# Side-chain requirements of a nanobody modeled against a LysR family regulator

The starting design was a 120-residue nanobody (VHH) that took up no well-defined position on its target, a LysR family transcriptional regulator from Pseudomonadota. All complexes described here were modeled, and the binding outcomes were predicted from them rather than measured.

Target sequence, possibly a single domain of the protein: MATDLDDLNDFVAVARARGFREAARTAGTSASRLSDTVRRLEAQLGVRLFNRTTRSVALTQAGQELLARLAP

Starting nanobody sequence: EVQLAESGGGLVEPGGSLRLSCAASGRTSSIVLMGWGRQAPGKQRELVATIGRGGSTKYVDSVKGRFTISRDNAKNTVYLQMNSLKPEDTAVYYCNALWFPSSSRLGESWGQGTQVTVSS

Here is the predicted structure of the unmutated complex.
């Protein structure tokens, strides 16, 4: 449907915190809500931004490129 | 694969207004963000306003309250309403889009630019 700037800010927050729980603490929301937001963003864009099969949250190549453009 | 065409630039007196338009074509469904940048002579290009597909906006401080970015999703067109223009707003204004050409690459498109000159 549509990509919101708030969804992109949530993506940046998770990427910089390297975790959904840490980003959720800063944003005053739950880790599951942030995870749902990122999943929705990924579906809307047709790409995966994070790998979530490890003990930590790691960016994909697409995720790294997007972060580099949004972070400034 | 995403092409941007700007229009609406011109010469205007201080305090005046202009409305820029940017029509996007090509693979517009893959666009993450659209926005406007500007480059004054001898300066680096800076983004001044961005808009998401859902309509959320962000502005740099120097244009807040004077510039409004908006979009028409049906026409794949983004607008920049520039009010209370100042001589320091003089620049070539470029439309910008961030988009994914593939699942692993991020692309960026810029238009050809439209000149805005604010002078008495």
């Amino acid at each position: 449907m549509a990509t919101d700037l708030d969804d992109l800010n949530d993506f940046v927050a998770v990427a910089r915190a390297r975790g959904f729980r840490e980003a959720a603490r800063t944003a005053g929301t739950s880790a599951s809500r942030l995870s749902d937001t990122v999943r929705r963003l990924e579906a809307q864009l047709g790409v995966r931004l994070f790998n979530r099969t490890t003990r930590s949250v790691a960016l994909t190549q697409a995720g790294q490129e997007l972060l580099a453009r949004l972070a400034p | 694969e995403v092409q941007l065409a700007e229009s609406g630039g011109g010469l205007v007196e201080p305090g005046g207004s202009l409305r820029l338009s940017c029509a996007a074509s090509g693979r517009t469904s893959s666009i993450v963000l659209m926005g406007w940048g500007r480059q004054a002579p001898g300066k680096q290009r800076e983004l001044v306003a961005t808009i998401g597909r859902g309509g959320s906006t962000k502005y740099v401080d120097s244009v807040k309250g004077r510039f409004t970015i908006s979009r028409d999703n049906a026409k794949n067109t983004v607008y920049l309403q520039m009010n209370s223009l100042k001589p320091e707003d003089t620049a070539v204004y470029y439309c910008n889009a961030l988009w994914f050409p593939s699942s692993s690459r991020l692309g960026e498109s810029w238009g050809q630019g439209t000149q805005v000159t604010v002078s008495s």

Numbering runs sequentially along each chain and follows no antibody scheme. Residues belong to the nanobody unless assigned to the target. Each design was derived from, and compared with, the best one up to that point, called the working design.

1. The mutations L33→M in CDR1, S56→M in CDR2 and S103→A in CDR3 were together computed to be favorable. The nanobody now adopted a defined pose, with M33 against target L70, M56 against target N9, and A103 grazing target G46, V47, R48 and A62. Flexible methionines may have helped it settle, but no mutation could be credited individually. This became the working design.

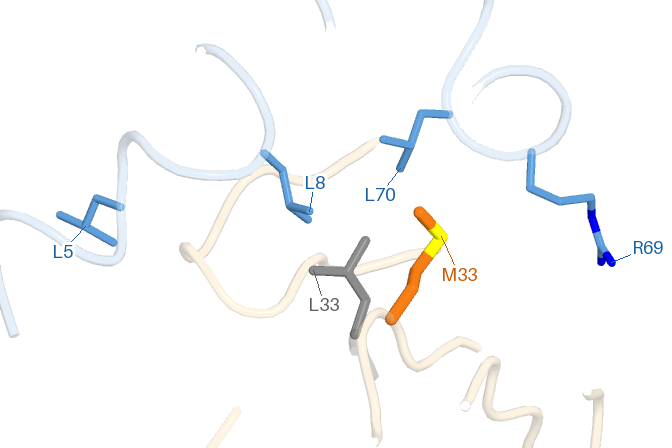
L33→M (old side chain gray, new one orange) is shown with target L5, L8, R69 and L70 (blue). Each close-up shows one of several predicted models, with close polar atoms joined by dashes; the text goes by what most predictions agree on, which may be fewer bonds.

2. Combining S29→V, G54→I and F100→I was computed to be strongly unfavorable. S29 had brushed target Q44 and L45, and G54 target D4 and L5, whereas F100 in CDR3 had packed into a hydrophobic patch of target L45, V47, A62 and L66. The defined pose was lost. Removing the aromatic ring was a plausible cause, although it was not isolated.

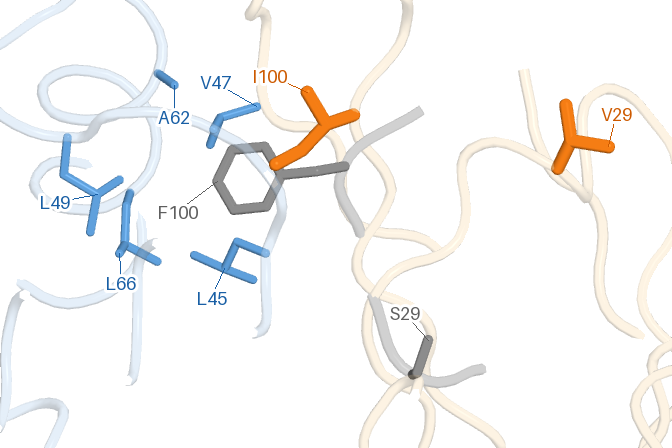
F100→I and S29→V are shown with target L45, V47, L49, A62 and L66.

3. At the same positions, S29→T, G54→S and F100→H were computed to be highly unfavorable. No reliable pose remained. Histidine retains a ring but is smaller and more polar than phenylalanine, so it may have suited the nonpolar patch poorly, though the other mutations could have contributed.

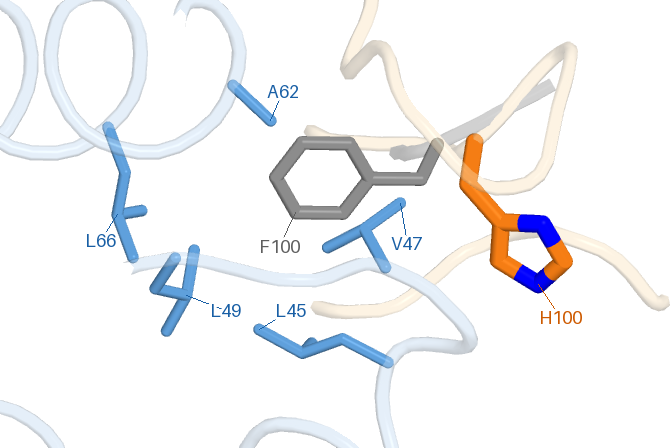
F100→H is shown with target L45, V47, L49, A62 and L66.

4. F100→Y alone was computed to be strongly unfavorable. Adding one hydroxyl to the ring that lay against target L45, V47, A62 and L66 was enough to unsettle the pose. This suggested a snug, nonpolar site with little room or hydrogen-bonding capacity for that group.

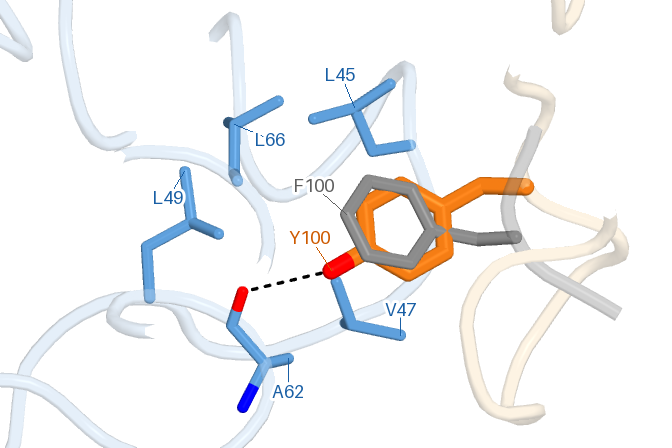
F100→Y appears beside target L45, V47, L49, A62 and L66.

5. The CDR3 mutations L98→M, S102→A and A103→Y gave a design computed to be unfavorable. L98 had rested on target R69, while S102 and A103 had both lightly touched target V47. The nanobody could no longer be placed with confidence. Tyrosine may have been too bulky at position 103, but its effect could not be separated from the others.

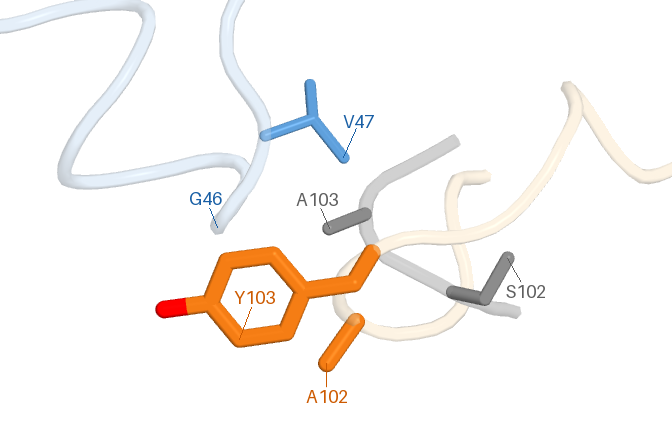
A103→Y and S102→A are shown with target G46 and V47.

6. In CDR2, G54→N was computed to be unfavorable. Glycine had only skimmed target D4 and L5, whereas asparagine packed against target L8, so the contacts did not explain the result. The loop may have depended on glycine's small size or backbone freedom.

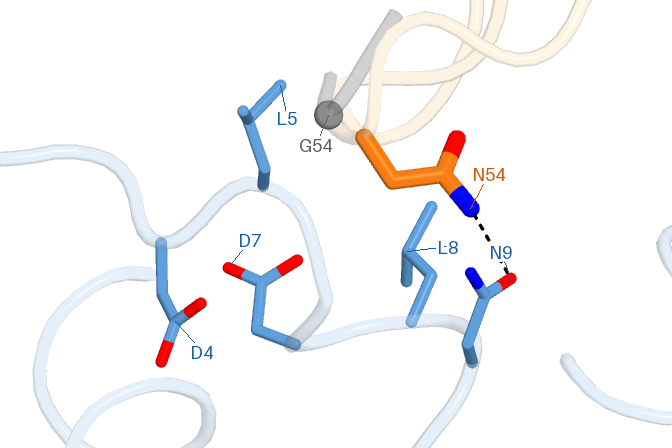
G54→N is shown with target D4, L5, D7, L8 and N9.

7. In CDR1, S30→K was computed to be favorable. Serine had scarcely reached target L45, but lysine formed a hydrogen bond to its backbone. Because that residue ends a helix, where carbonyl groups often lack partners, the longer side chain probably found an available acceptor. K30 was carried into the working design.

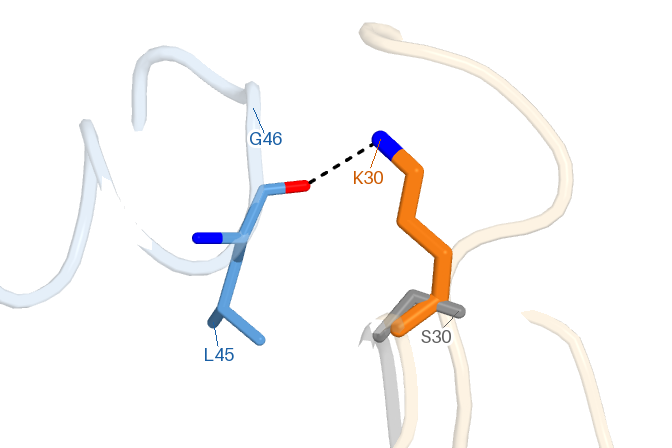
S30→K is shown with target L45 and G46.

8. With K30 present, F100→Y was computed to be highly unfavorable. The pose that had held phenylalanine against target L45, V47, A62 and L66 was again lost, implying that the added lysine could not compensate for a mismatch there.

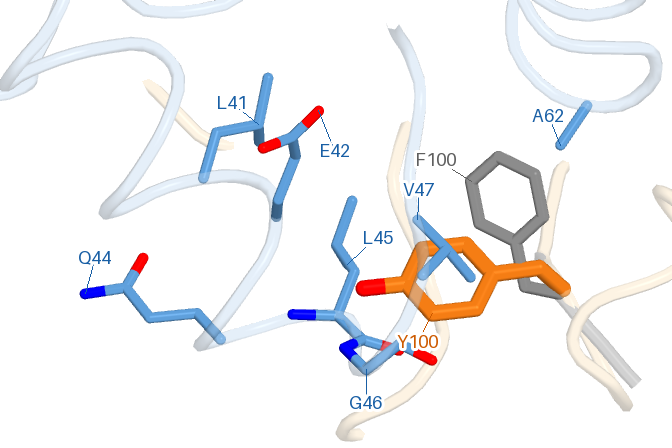
F100→Y, laid onto the earlier design's pose, is shown with target L41, E42, Q44, L45, G46, V47 and A62.

9. For F100→W, the effect was computed to be strongly unfavorable. Phenylalanine's packing gave way to an uncertain pose. As tryptophan is also aromatic and largely hydrophobic, the patch appeared to select for size and shape as well.

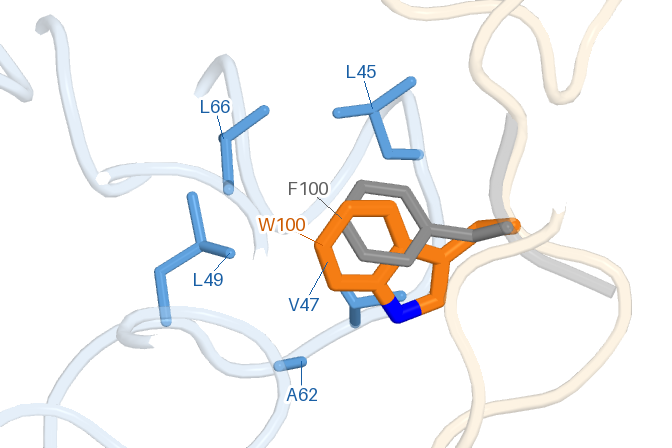
F100→W, superposed on the earlier design's pose, is shown with target L45, V47, L49, A62 and L66.

10. A design carrying L98→N, F100→Y and G107→L was computed to be very unfavorable. L98 had lain against target R69, G107 had lacked a steady contact, and the new design had no clear placement. F100→Y was sufficient to explain this, so little could be inferred about its companions.

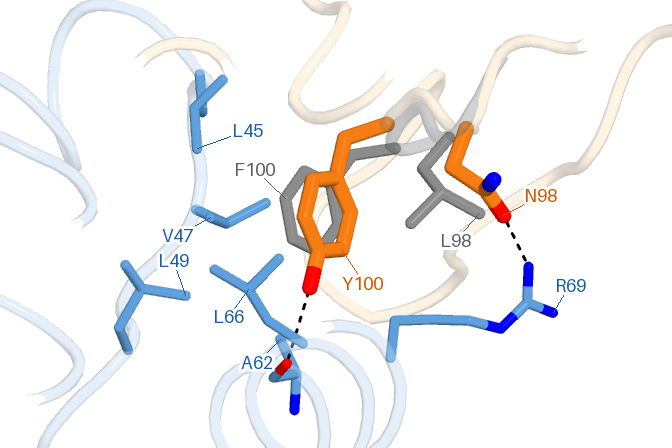
F100→Y and L98→N are shown with target L45, V47, L49, A62, L66 and R69.

11. Together, F100→Y, P101→S and A103→S were computed to be strongly unfavorable. P101 had made no consistent contact and A103 only marginal ones, so the loss of the pose most likely came from tyrosine at the hydrophobic patch. Any flexibility gained by removing proline did not rescue it.

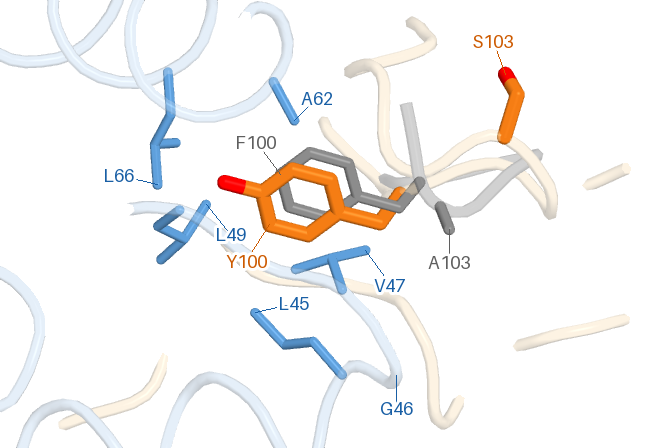
F100→Y and A103→S, laid onto the earlier design's pose, are shown with target L45, G46, V47, L49, A62 and L66.

12. I31→F, G54→W and L106→N, one in each CDR, were computed to be highly unfavorable. I31 had grazed target L45, and G54 target D4 through D7. L106 had packed against target E65, L66 and R69, with its backbone hydrogen-bonded to the glutamate. Added bulk at the first two sites or lost nonpolar packing at the third could explain why no defined pose survived.

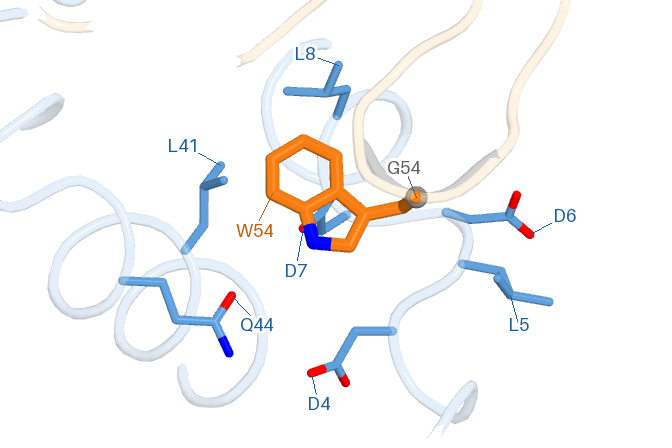
G54→W, superposed on the earlier design's pose, is shown with target D4 through L8, L41 and Q44.

13. On its own, L98→N was computed to be unfavorable. Asparagine kept the packing against target R69 and added a hydrogen bond to it. Elsewhere, however, V32 lost its packing with target L8, as did R53 with target L45. The local gain seemed to be outweighed by nonpolar losses across the interface.

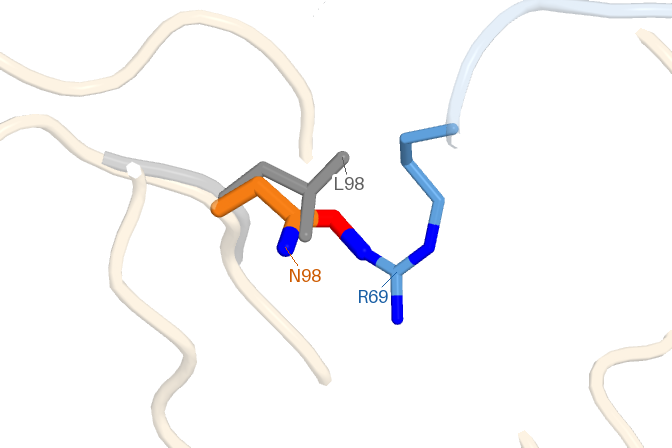
L98→N is shown with target R69.

14. The single mutation L106→F was computed to be strongly unfavorable. Leucine had fitted along target E65, L66 and R69, but phenylalanine yielded no dependable pose. Hydrophobicity alone was apparently insufficient, and a larger, flat ring may have matched this helical surface poorly.

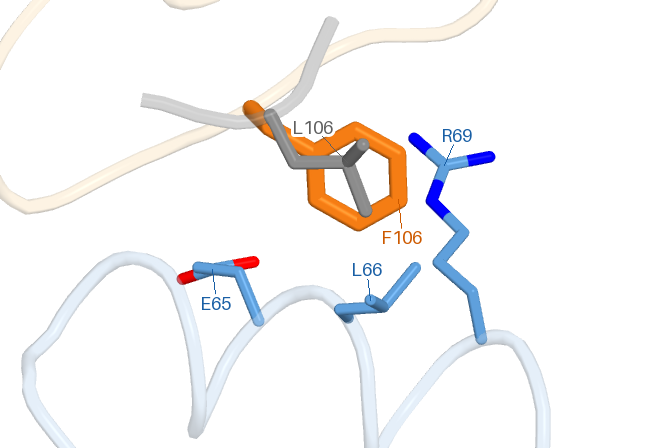
L106→F is shown with target E65, L66 and R69.

15. The combination of L98→N, P101→S and G107→L was computed to be favorable. N98 again added a hydrogen bond to its packing with target R69, while positions 101 and 107 made no steady contact before or after. K30 gained packing with target L45, F100 reached target L49, and M56 formed a backbone hydrogen bond to target D6. Packing was lost between V32 and target L8 and between R53 and target Q44. Since L98→N alone had been unfavorable, one or both accompanying mutations probably helped, perhaps by reshaping CDR3. All three entered the working design.

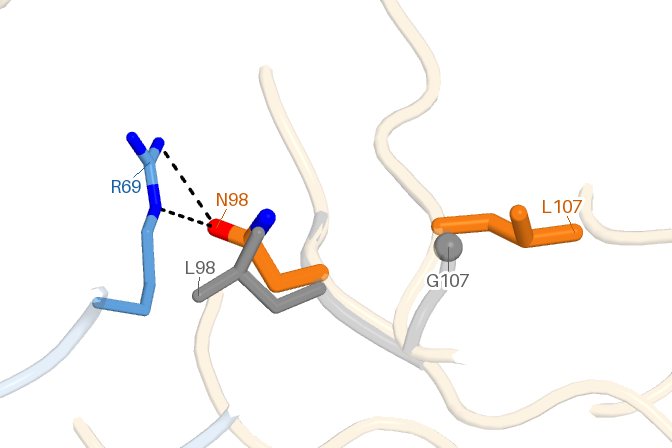
L98→N and G107→L are shown with target R69.

16. K30→Y, K58→I and E108→D were jointly computed to be very unfavorable. K30 and K58 had hydrogen-bonded to the backbones of target L45 and L70, respectively, and E108 had formed a salt bridge with target R69. The pose became uncertain, plausibly because two long donors were replaced while the acidic side chain was shortened.

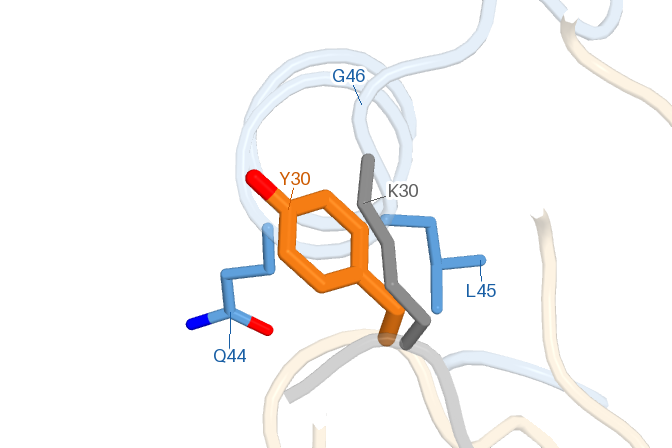
K30→Y is shown with target Q44, L45 and G46.

17. Introducing R53→P, S104→D and L106→Y was computed to be strongly unfavorable. R53 had formed a salt bridge with target D7 and a hydrogen bond to target Q44, and had packed against target D7, L8, L41 and L45. Proline could not reproduce this network. In addition, aspartate put a charge where S104 had met target V47, and tyrosine enlarged the side chain facing target E65, L66 and R69. Any of these might account for the loss of the pose.

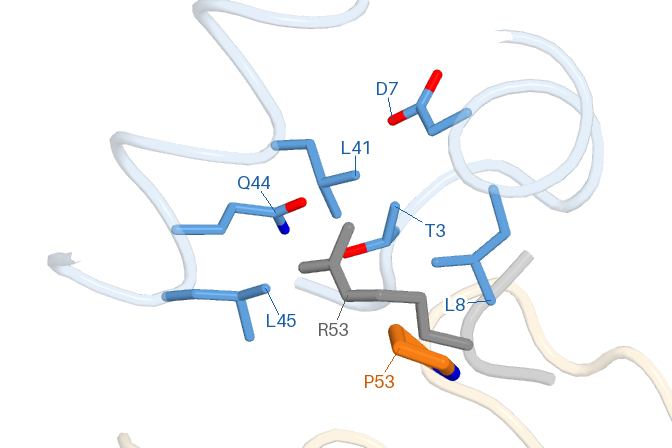
R53→P is shown with target T3, D7, L8, L41, Q44 and L45.

18. F100→K was computed to be highly unfavorable. Phenylalanine had sat among target L45, V47, L49, A62 and L66, and lysine left the nanobody without a settled position. Burying a charge among these nonpolar residues would be expected to be costly, as would losing the ring's close fit.

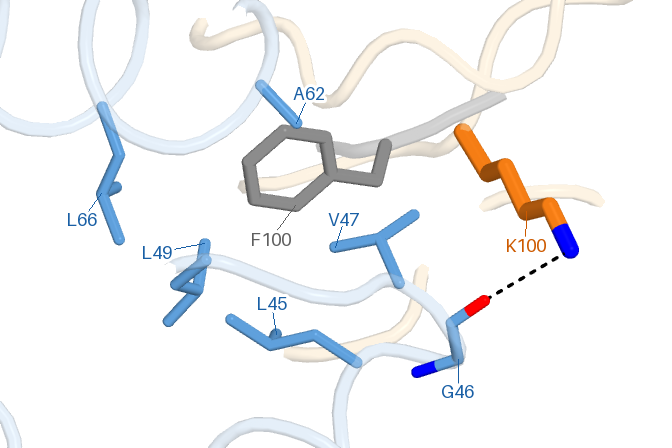
F100→K is shown with target L45, G46, V47, L49, A62 and L66.

19. The design with R53→D, F100→L and L106→N was computed to be strongly unfavorable. It reversed the charge facing target D7, removed the ring from the hydrophobic patch and made a partner of target L66 polar. No reliable pose emerged, and the three effects could not be separated.

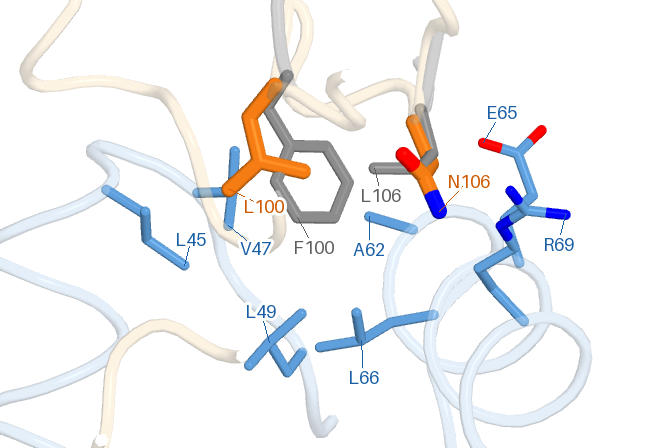
L106→N and F100→L, laid onto the earlier design's pose, are shown with target L45, V47, L49, A62, E65, L66 and R69.

Design 15 was the best overall, carrying S30→K, L33→M, S56→M, L98→N, P101→S, S103→A and G107→L. It was computed to be far more favorable than the starting design, although its interface was predicted with only moderate confidence.

Final nanobody sequence: EVQLAESGGGLVEPGGSLRLSCAASGRTSKIVMMGWGRQAPGKQRELVATIGRGGMTKYVDSVKGRFTISRDNAKNTVYLQMNSLKPEDTAVYYCNANWFSSASRLLESWGQGTQVTVSS

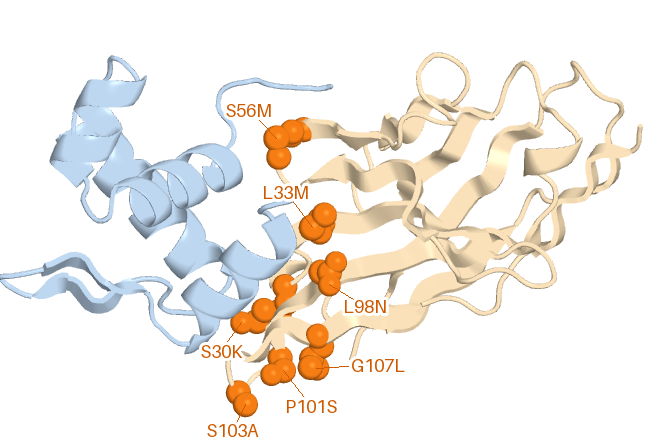
The final complex is shown with the target in pale blue, the nanobody in pale orange and side chains that differ from the start as orange spheres.

The predictions favored a binder that covered target L45, V47, L49, A62 and L66 with phenylalanine at position 100, supported by V32 and by leucine at 106. Around this nonpolar center, they favored long, charged side chains: R53 paired with target D7, R105 with target E65 and E108 with target R69, while K30 and K58 reached the backbones of target L45 and L70. M56 engaged target D6 and N9, and asparagine at 98 was favored only alongside the mutations at 101 and 107. Single mutations argued against tyrosine, tryptophan or lysine at 100, phenylalanine at 106 and asparagine in place of G54. Combined mutations argued, less directly, against disturbing the surrounding salt bridges and hydrogen bonds.